# Editing a minibinder against 2-C-methyl-D-erythritol 2,4-cyclodiphosphate synthase

The target was 2-C-methyl-D-erythritol 2,4-cyclodiphosphate synthase from Chlamydiota.

Target sequence: MTIRTGIGQDSHRFVSEESSKTCILGGVIFDNAPGMLANSDGDVVLHAICNAISSVTGIRILGTIADELLEKDGITDSSVYLHKAIETLGDKKINHVAITIEAKKPIIGKRLDDMRAKIAEIMDIDITSVGITATSGEGLTACGRGEGIQVFAIITTNQ

Starting binder: QVSLDEFLSYMSENELEDARAGINRYRKYEGEPLLDDDEEFYRVLYEGHLRYFGPEGLERNLRRS

Predicted starting complex, target first:
Amino acid sequence: MTIRTGIGQDSHRFVSEESSKTCILGGVIFDNAPGMLANSDGDVVLHAICNAISSVTGIRILGTIADELLEKDGITDSSVYLHKAIETLGDKKINHVAITIEAKKPIIGKRLDDMRAKIAEIMDIDITSVGITATSGEGLTACGRGEGIQVFAIITTNQ
Amino acid sequence: QVSLDEFLSYMSENELEDARAGINRYRKYEGEPLLDDDEEFYRVLYEGHLRYFGPEGLERNLRRS
């Protein structure tokens, strides 16, 4: 049994106040928060997981396959990008996904278990294999001051 | 099979705007005409999704979302 660990990061700015773009994080819609500035749906949580998988496989999804899906086929759904990342794992099994979110808004804790369930559904893994923490970081960073959201994700795989 | 009209009924205005921008960025890079006409854009978008998912896959994907 071989264990590999990957780490991924992503961050996005919020859209302007005039935009009605929906805030989607971990596949869950958050009311009362602006969406993320991105050409995709802006799901920064799923993007960080894609990057964590790329860290295991050496195969880029964001910036390559995801751009092709958007540009050629018009696909903005980040769960599709994550499905493509999971395909690159081949016979590797996902053991655990650990996620931390730095944001002033929206408040995550109320929806944390919904996000765990949705991520588990998208990734076809048990909900107990998805862990999420969130913090404003005491406002010490731009994301903690409300300019956007930053996410780190760690994935552990075995084969 | 999901029709074009049903497909569009699942799409939000923001999702459509994001998709158009993405496709047009590619077209601009390739020197191709931009998709400024809505009817043409909707058909290109629908055909792209059918190409990726296939007819049955698209139905499943839209009904899950």

All structures and binding effects described here were predicted by computation, and none was measured.

## Round 1: His49Gln

His49Gln was predicted to weaken binding. His49, in the binder's third helix, had hydrogen-bonded to the backbone of target Asp73 and rested against target Ile75. With glutamine there, the binder could not be placed reliably. Glutamine can also form hydrogen bonds, so the shape of the histidine ring may have mattered. The starting design remained the template for further edits.

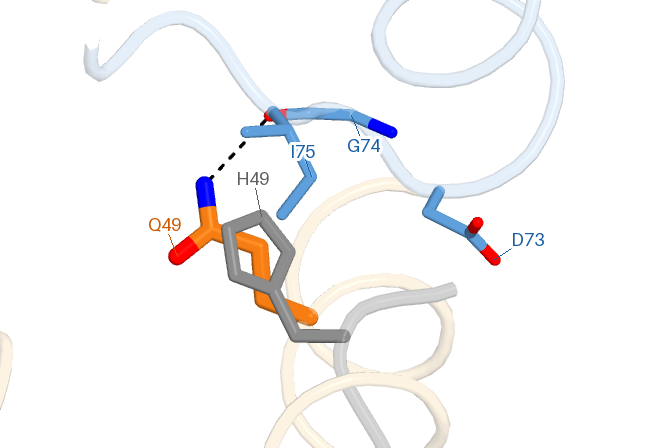
His49Gln near target Asp73, Gly74 and Ile75, with the old side chain gray, the new one orange and target residues blue. Only one of the repeated predictions is pictured each time, with dashes for its possible hydrogen bonds; the text counts only contacts that most of the models share.

## Round 2: Glu15Thr + Leu45Ser + Phe53Ile

Glu15Thr + Leu45Ser + Phe53Ile was computed to be strongly unfavorable. In the template, Glu15 grazed target Thr76, Leu45 covered target Gly74, and Phe53 lay against target Val80. The variant had no dependable pose. A small, polar serine would probably cover the glycine poorly, but the three effects could not be separated.

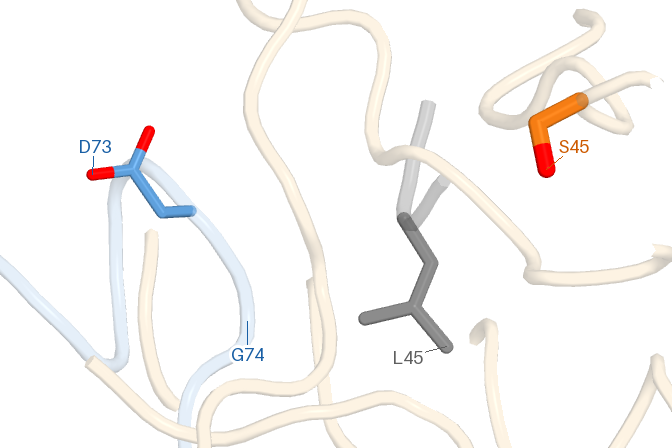
Leu45Ser beside target Asp73 and Gly74, with the variant overlaid on the template's pose.

## Round 3: Gly22Lys + Tyr26Arg

With Gly22Lys + Tyr26Arg, predicted binding was greatly reduced. Both positions lay in the binder's second helix, where Gly22 skimmed target Leu70 and Glu71, and Tyr26 leaned on target Glu71 and Lys72. Positive charges near a glutamate can look attractive, yet no convincing complex emerged. Crowding at position 22 or loss of the aromatic ring could have been responsible.

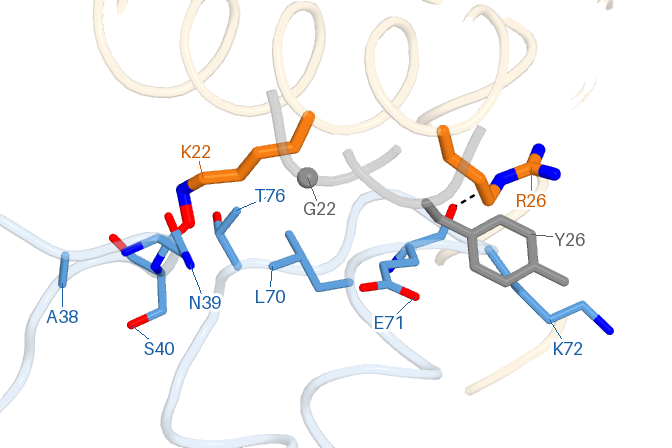
Gly22Lys + Tyr26Arg among target residues including Asn39, Leu70, Glu71 and Lys72.

## Round 4: Ala19Leu + Ile23Leu + Arg51Tyr

The Ala19Leu + Ile23Leu + Arg51Tyr variant was predicted to bind much worse. Binder Ala19 and Ile23 had both sat against target Gly74, while binder Arg51 formed a salt bridge with target Asp73 and a hydrogen bond to the backbone of target Lys72. The variant's placement was uncertain, leaving a poorer fit around the glycine and the missing charge as possible causes.

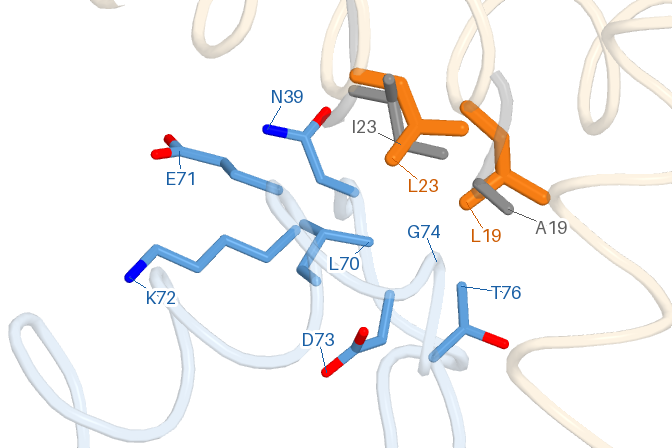
Ala19Leu and Ile23Leu facing the target segment from Leu70 to Gly74.

## Round 5: Glu15Pro + Phe53Arg

Glu15Pro + Phe53Arg was disfavored by the calculation. Proline removed the acidic side chain near target Thr76 and constrained the backbone of the binder's second helix, while arginine put a charge where phenylalanine had met the nonpolar target Val80. Either could have hurt, and there was no trustworthy pose to inspect.

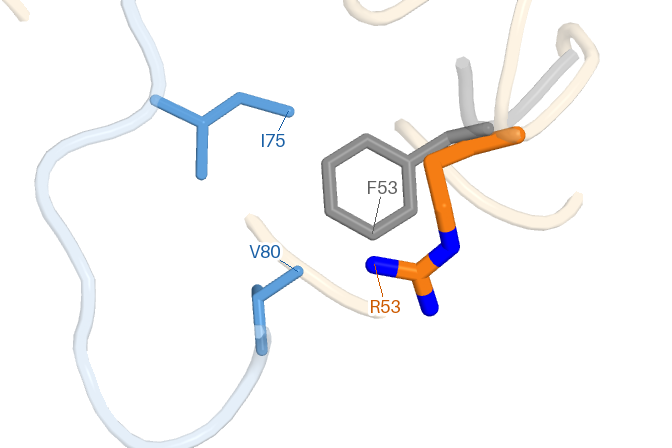
Phe53Arg near target Ile75 and Val80, with the variant superimposed on the template's pose.

## Round 6: Tyr29Arg

Tyr29Arg was predicted to strengthen binding greatly. Tyr29, in the binder's second helix, had made no consistent contact, whereas arginine formed a salt bridge with target Glu71. Binder Asn14 lost its hydrogen bond to the backbone of target Ser20, apparently a small price. The long, positive side chain probably helped because it reached the glutamate from an unused position and left the packing of binder Tyr26 intact. This variant became the template.

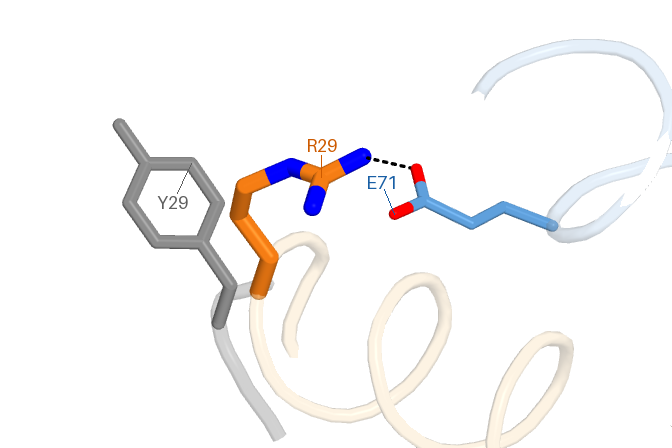
Tyr29Arg and target Glu71.

## Round 7: Tyr26Arg + His49Met

Predicted binding was sharply reduced by Tyr26Arg + His49Met. The edits replaced two rings with flexible chains: Tyr26 had lain across target Glu71 and Lys72, and His49 against target Ile75. No reliable pose was obtained. The result echoed rounds 1 and 3, although Tyr26Arg again came with a second edit and could not be blamed alone.

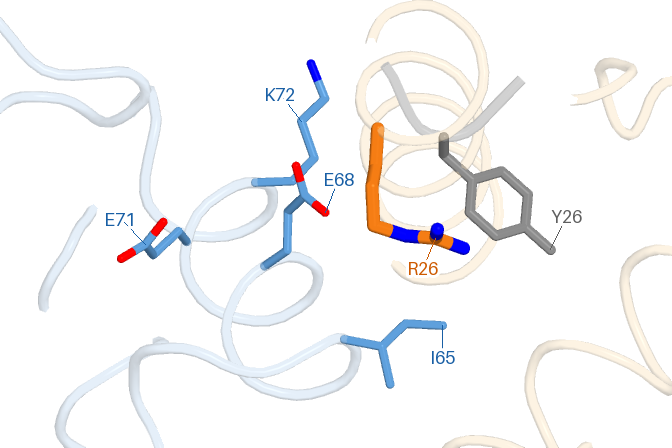
Tyr26Arg near target Ile65, Glu68, Glu71 and Lys72.

## Round 8: Gly48Asn + Ser65Arg

Gly48Asn + Ser65Arg was computed to be favorable. Gly48, in the binder's third helix, had only brushed target Asp73. Asparagine packed against that residue and hydrogen-bonded to the backbone of target Lys72, a job well suited to a short amide. Position 65, at the binder's tail, had no stable contact before or after.

Elsewhere, binder Arg51 lost its own bond to that backbone, binder Ile23 gained contact with target Asp73, and the backbone of binder Arg64 bonded to target Lys118. Asn48 looked the likelier contributor, but neither edit was tested alone. Both entered the template.

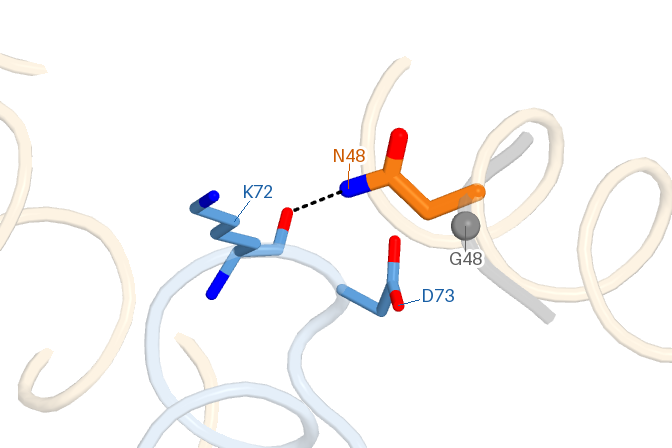
Gly48Asn beside target Lys72 and Asp73.

## Round 9: Glu15Thr

On its own, Glu15Thr was predicted to weaken binding substantially. Both side chains made only glancing contact with target Thr76, so the contacts did not explain the loss. Threonine's branched side chain may have suited the helix less well, or the negative charge may have mattered. This edit could also have contributed to the outcome of round 2.

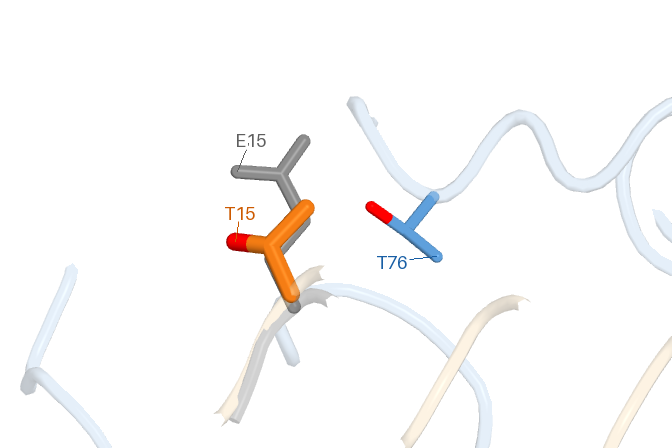
Glu15Thr next to target Thr76.

## Round 10: Ile23His + Arg29His + His49Gln

The calculation strongly disfavored Ile23His + Arg29His + His49Gln. Binder position 29 lost its salt bridge to target Glu71, and position 23 traded packing against target Asp73 and Gly74 for a hydrogen bond to the Glu71 backbone. Binder Gln49 stayed against target Ile75 and bonded to the Gly74 backbone, while binder Tyr52 and Phe53 gained packing. Given round 6, the missing salt bridge was a likely cost that the new contacts did not repay.

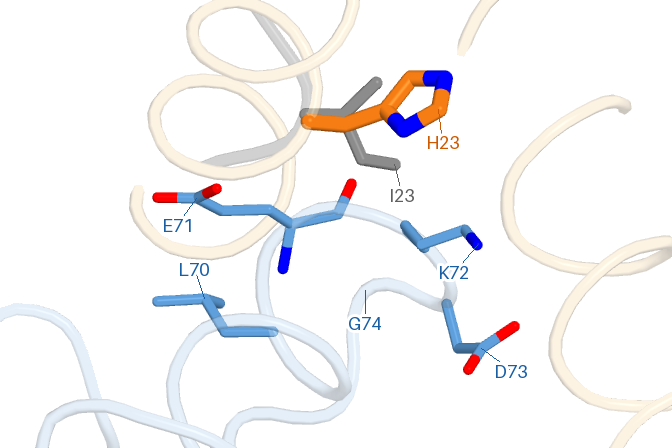
Ile23His alongside target residues Leu70 through Gly74.

## Round 11: Gly22Ala + Leu45Met

The design carrying Gly22Ala + Leu45Met was predicted to bind far worse. Alanine reached target Leu70 and methionine kept the contact with target Gly74, but binder Asp18 no longer packed against target Asn39. These modest changes did not readily explain so large a drop. Even a methyl group may have been too much at position 22, or methionine may have fitted less well than leucine.

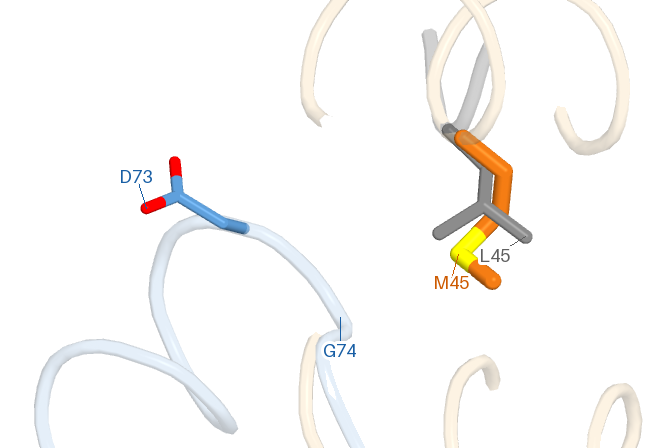
Leu45Met near target Asp73 and Gly74.

## Round 12: Glu15His + Ala19Leu

Glu15His + Ala19Leu was computed to be highly unfavorable. Histidine still grazed target Thr76 and leucine still met target Gly74, but the binder shifted. Its Asn14 and Asp18 let go of target Lys21, breaking a salt bridge, and Asp18 also left target Asn39. Binder Tyr52 and Phe53 picked up contacts with target Asp73 and Asp77, respectively. Leucine's bulk may have displaced the helix, though round 9 suggested that replacing Glu15 could be costly by itself.

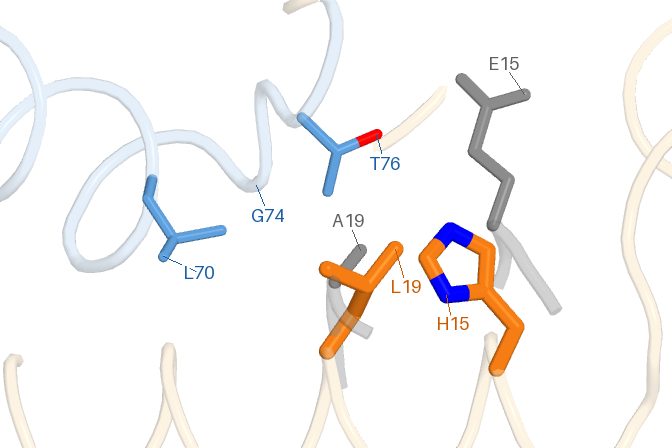
Glu15His + Ala19Leu with target Leu70, Gly74 and Thr76.

## Round 13: Asn14Gln + Ile23Met + Asn61Tyr

With Asn14Gln + Ile23Met + Asn61Tyr, predicted binding was improved. Gln14 maintained contact with target Lys21, and Met23 with target Asp73 and Gly74. The clearest change was in the binder's fourth helix, where Asn61 had scarcely reached target Asp77 and Val80. Tyrosine packed against both and hydrogen-bonded to Asp77.

A ring tipped with a hydroxyl suits such a mixed polar and nonpolar patch, so Tyr61 was a plausible source of the gain, though it was not isolated. Binder Asp18 lost contact with target Asn39 here too, suggesting that this contact was dispensable. All three edits were carried into the template.

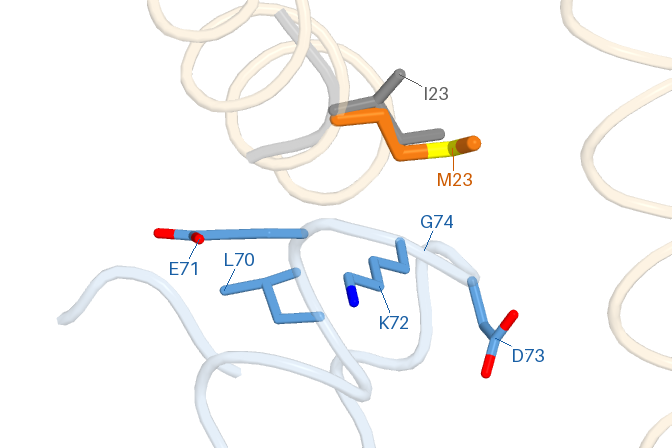
Ile23Met alongside target residues Leu70 through Gly74.

## Round 14: Arg64Val

Arg64Val left predicted binding essentially unchanged. This residue in the binder's fourth helix bonded to target Lys118 through its backbone, and valine preserved that bond, which probably explained the tolerance for such a different side chain. The template kept Arg64.

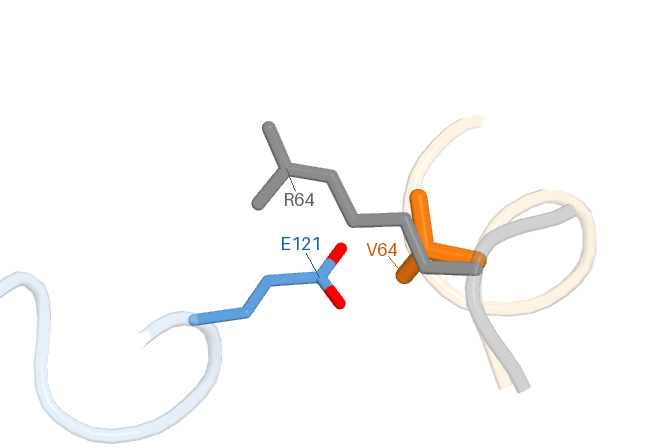
Arg64Val and target Glu121.

## Round 15: Gly22Leu

Gly22Leu was predicted to weaken binding severely. Leucine turned glycine's faint contacts into packing against target Asn39 and Leu70, and binder Met23 and Tyr52 also gained contacts. However, binder Gln14 and Asp18 lost target Lys21, and binder Ala19 came away from target Gly74. The side chain seemed to act as a wedge where the helix needed to lie close, consistent with the lysine and alanine variants.

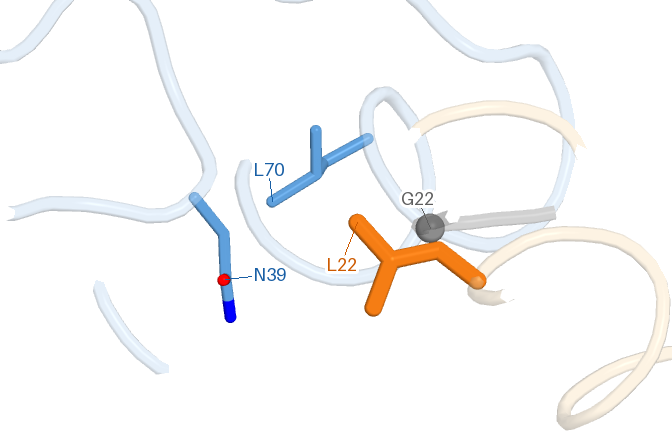
Gly22Leu with target Asn39 and Leu70.

## Round 16: Leu45Phe + His49Arg + Tyr52Phe

Leu45Phe + His49Arg + Tyr52Phe was heavily disfavored by the calculation. Each position kept its target partners: Gly74 for Phe45, Ile75 for Arg49, and Leu69, Ile75, Val80 and Lys84 for Phe52. Arginine even added a hydrogen bond to the Gly74 backbone. Yet target Asp73 lost its packing with binder Met23 and its backbone bond to binder Asn48. Larger residues at 45 and 49 may have disturbed the fit, although the missing tyrosine hydroxyl could also have mattered.

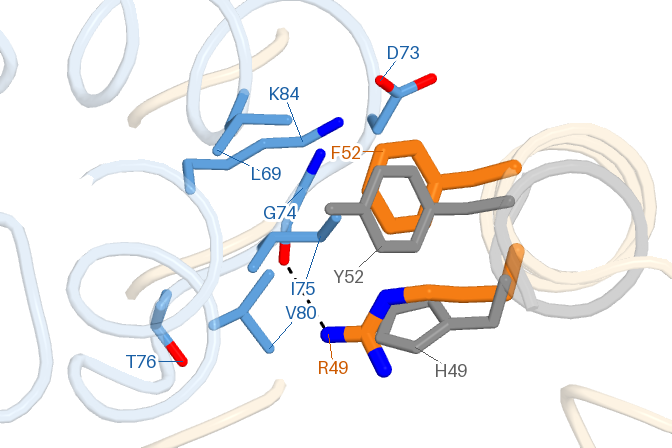
His49Arg and Tyr52Phe among target residues including Leu69, Gly74, Ile75, Val80 and Lys84.

## The final design and what the target wants

The best design was the template from round 13, carrying Asn14Gln + Ile23Met + Tyr29Arg + Gly48Asn + Asn61Tyr + Ser65Arg. It was predicted to bind far better than the start, with a confidently modelled interface.

Final binder: QVSLDEFLSYMSEQELEDARAGMNRYRKREGEPLLDDDEEFYRVLYENHLRYFGPEGLERYLRRR

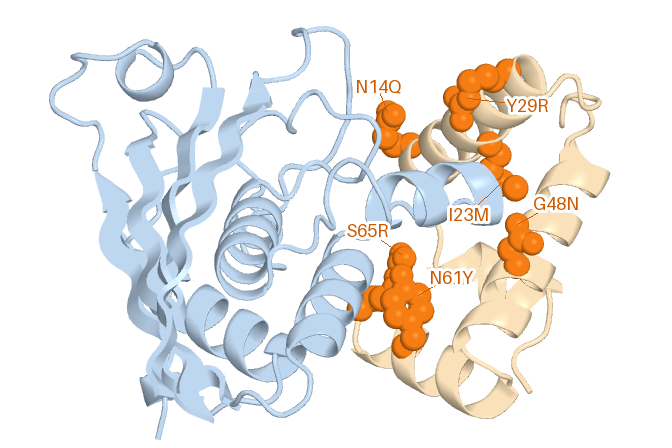
The whole final complex, with the target pale blue, the binder pale orange and side chains that differ from the start shown as orange spheres.

The predictions favored a close fit around the target's Asp73, Gly74 and Ile75, where a helix runs into a loop. The binder supplied it with a small Ala19, nonpolar Met23 and Leu45, the His49 ring, and Asn48 bonding to the target backbone. Around that core, binder aromatics covered mixed surfaces: Tyr26 on target Glu71 and Lys72, Tyr52 on target Leu69, Ile75, Val80 and Lys84, and Tyr61 on target Asp77 and Val80. Charge pairs flanked the site, joining binder Asp18 to target Lys21 and binder Arg29 to target Glu71.

Single edits gave the firmest support to binder Arg29, Gly22, Glu15 and His49, while the other preferences rested on combined edits or modelled contacts. The predictions argued against adding bulk at position 22, and probably at 19, against swapping interface rings for flexible chains, and against treating a lightly contacting residue such as Glu15 as free to change. They favored new contacts from underused positions that left the central fit and the Lys21 salt bridge in place.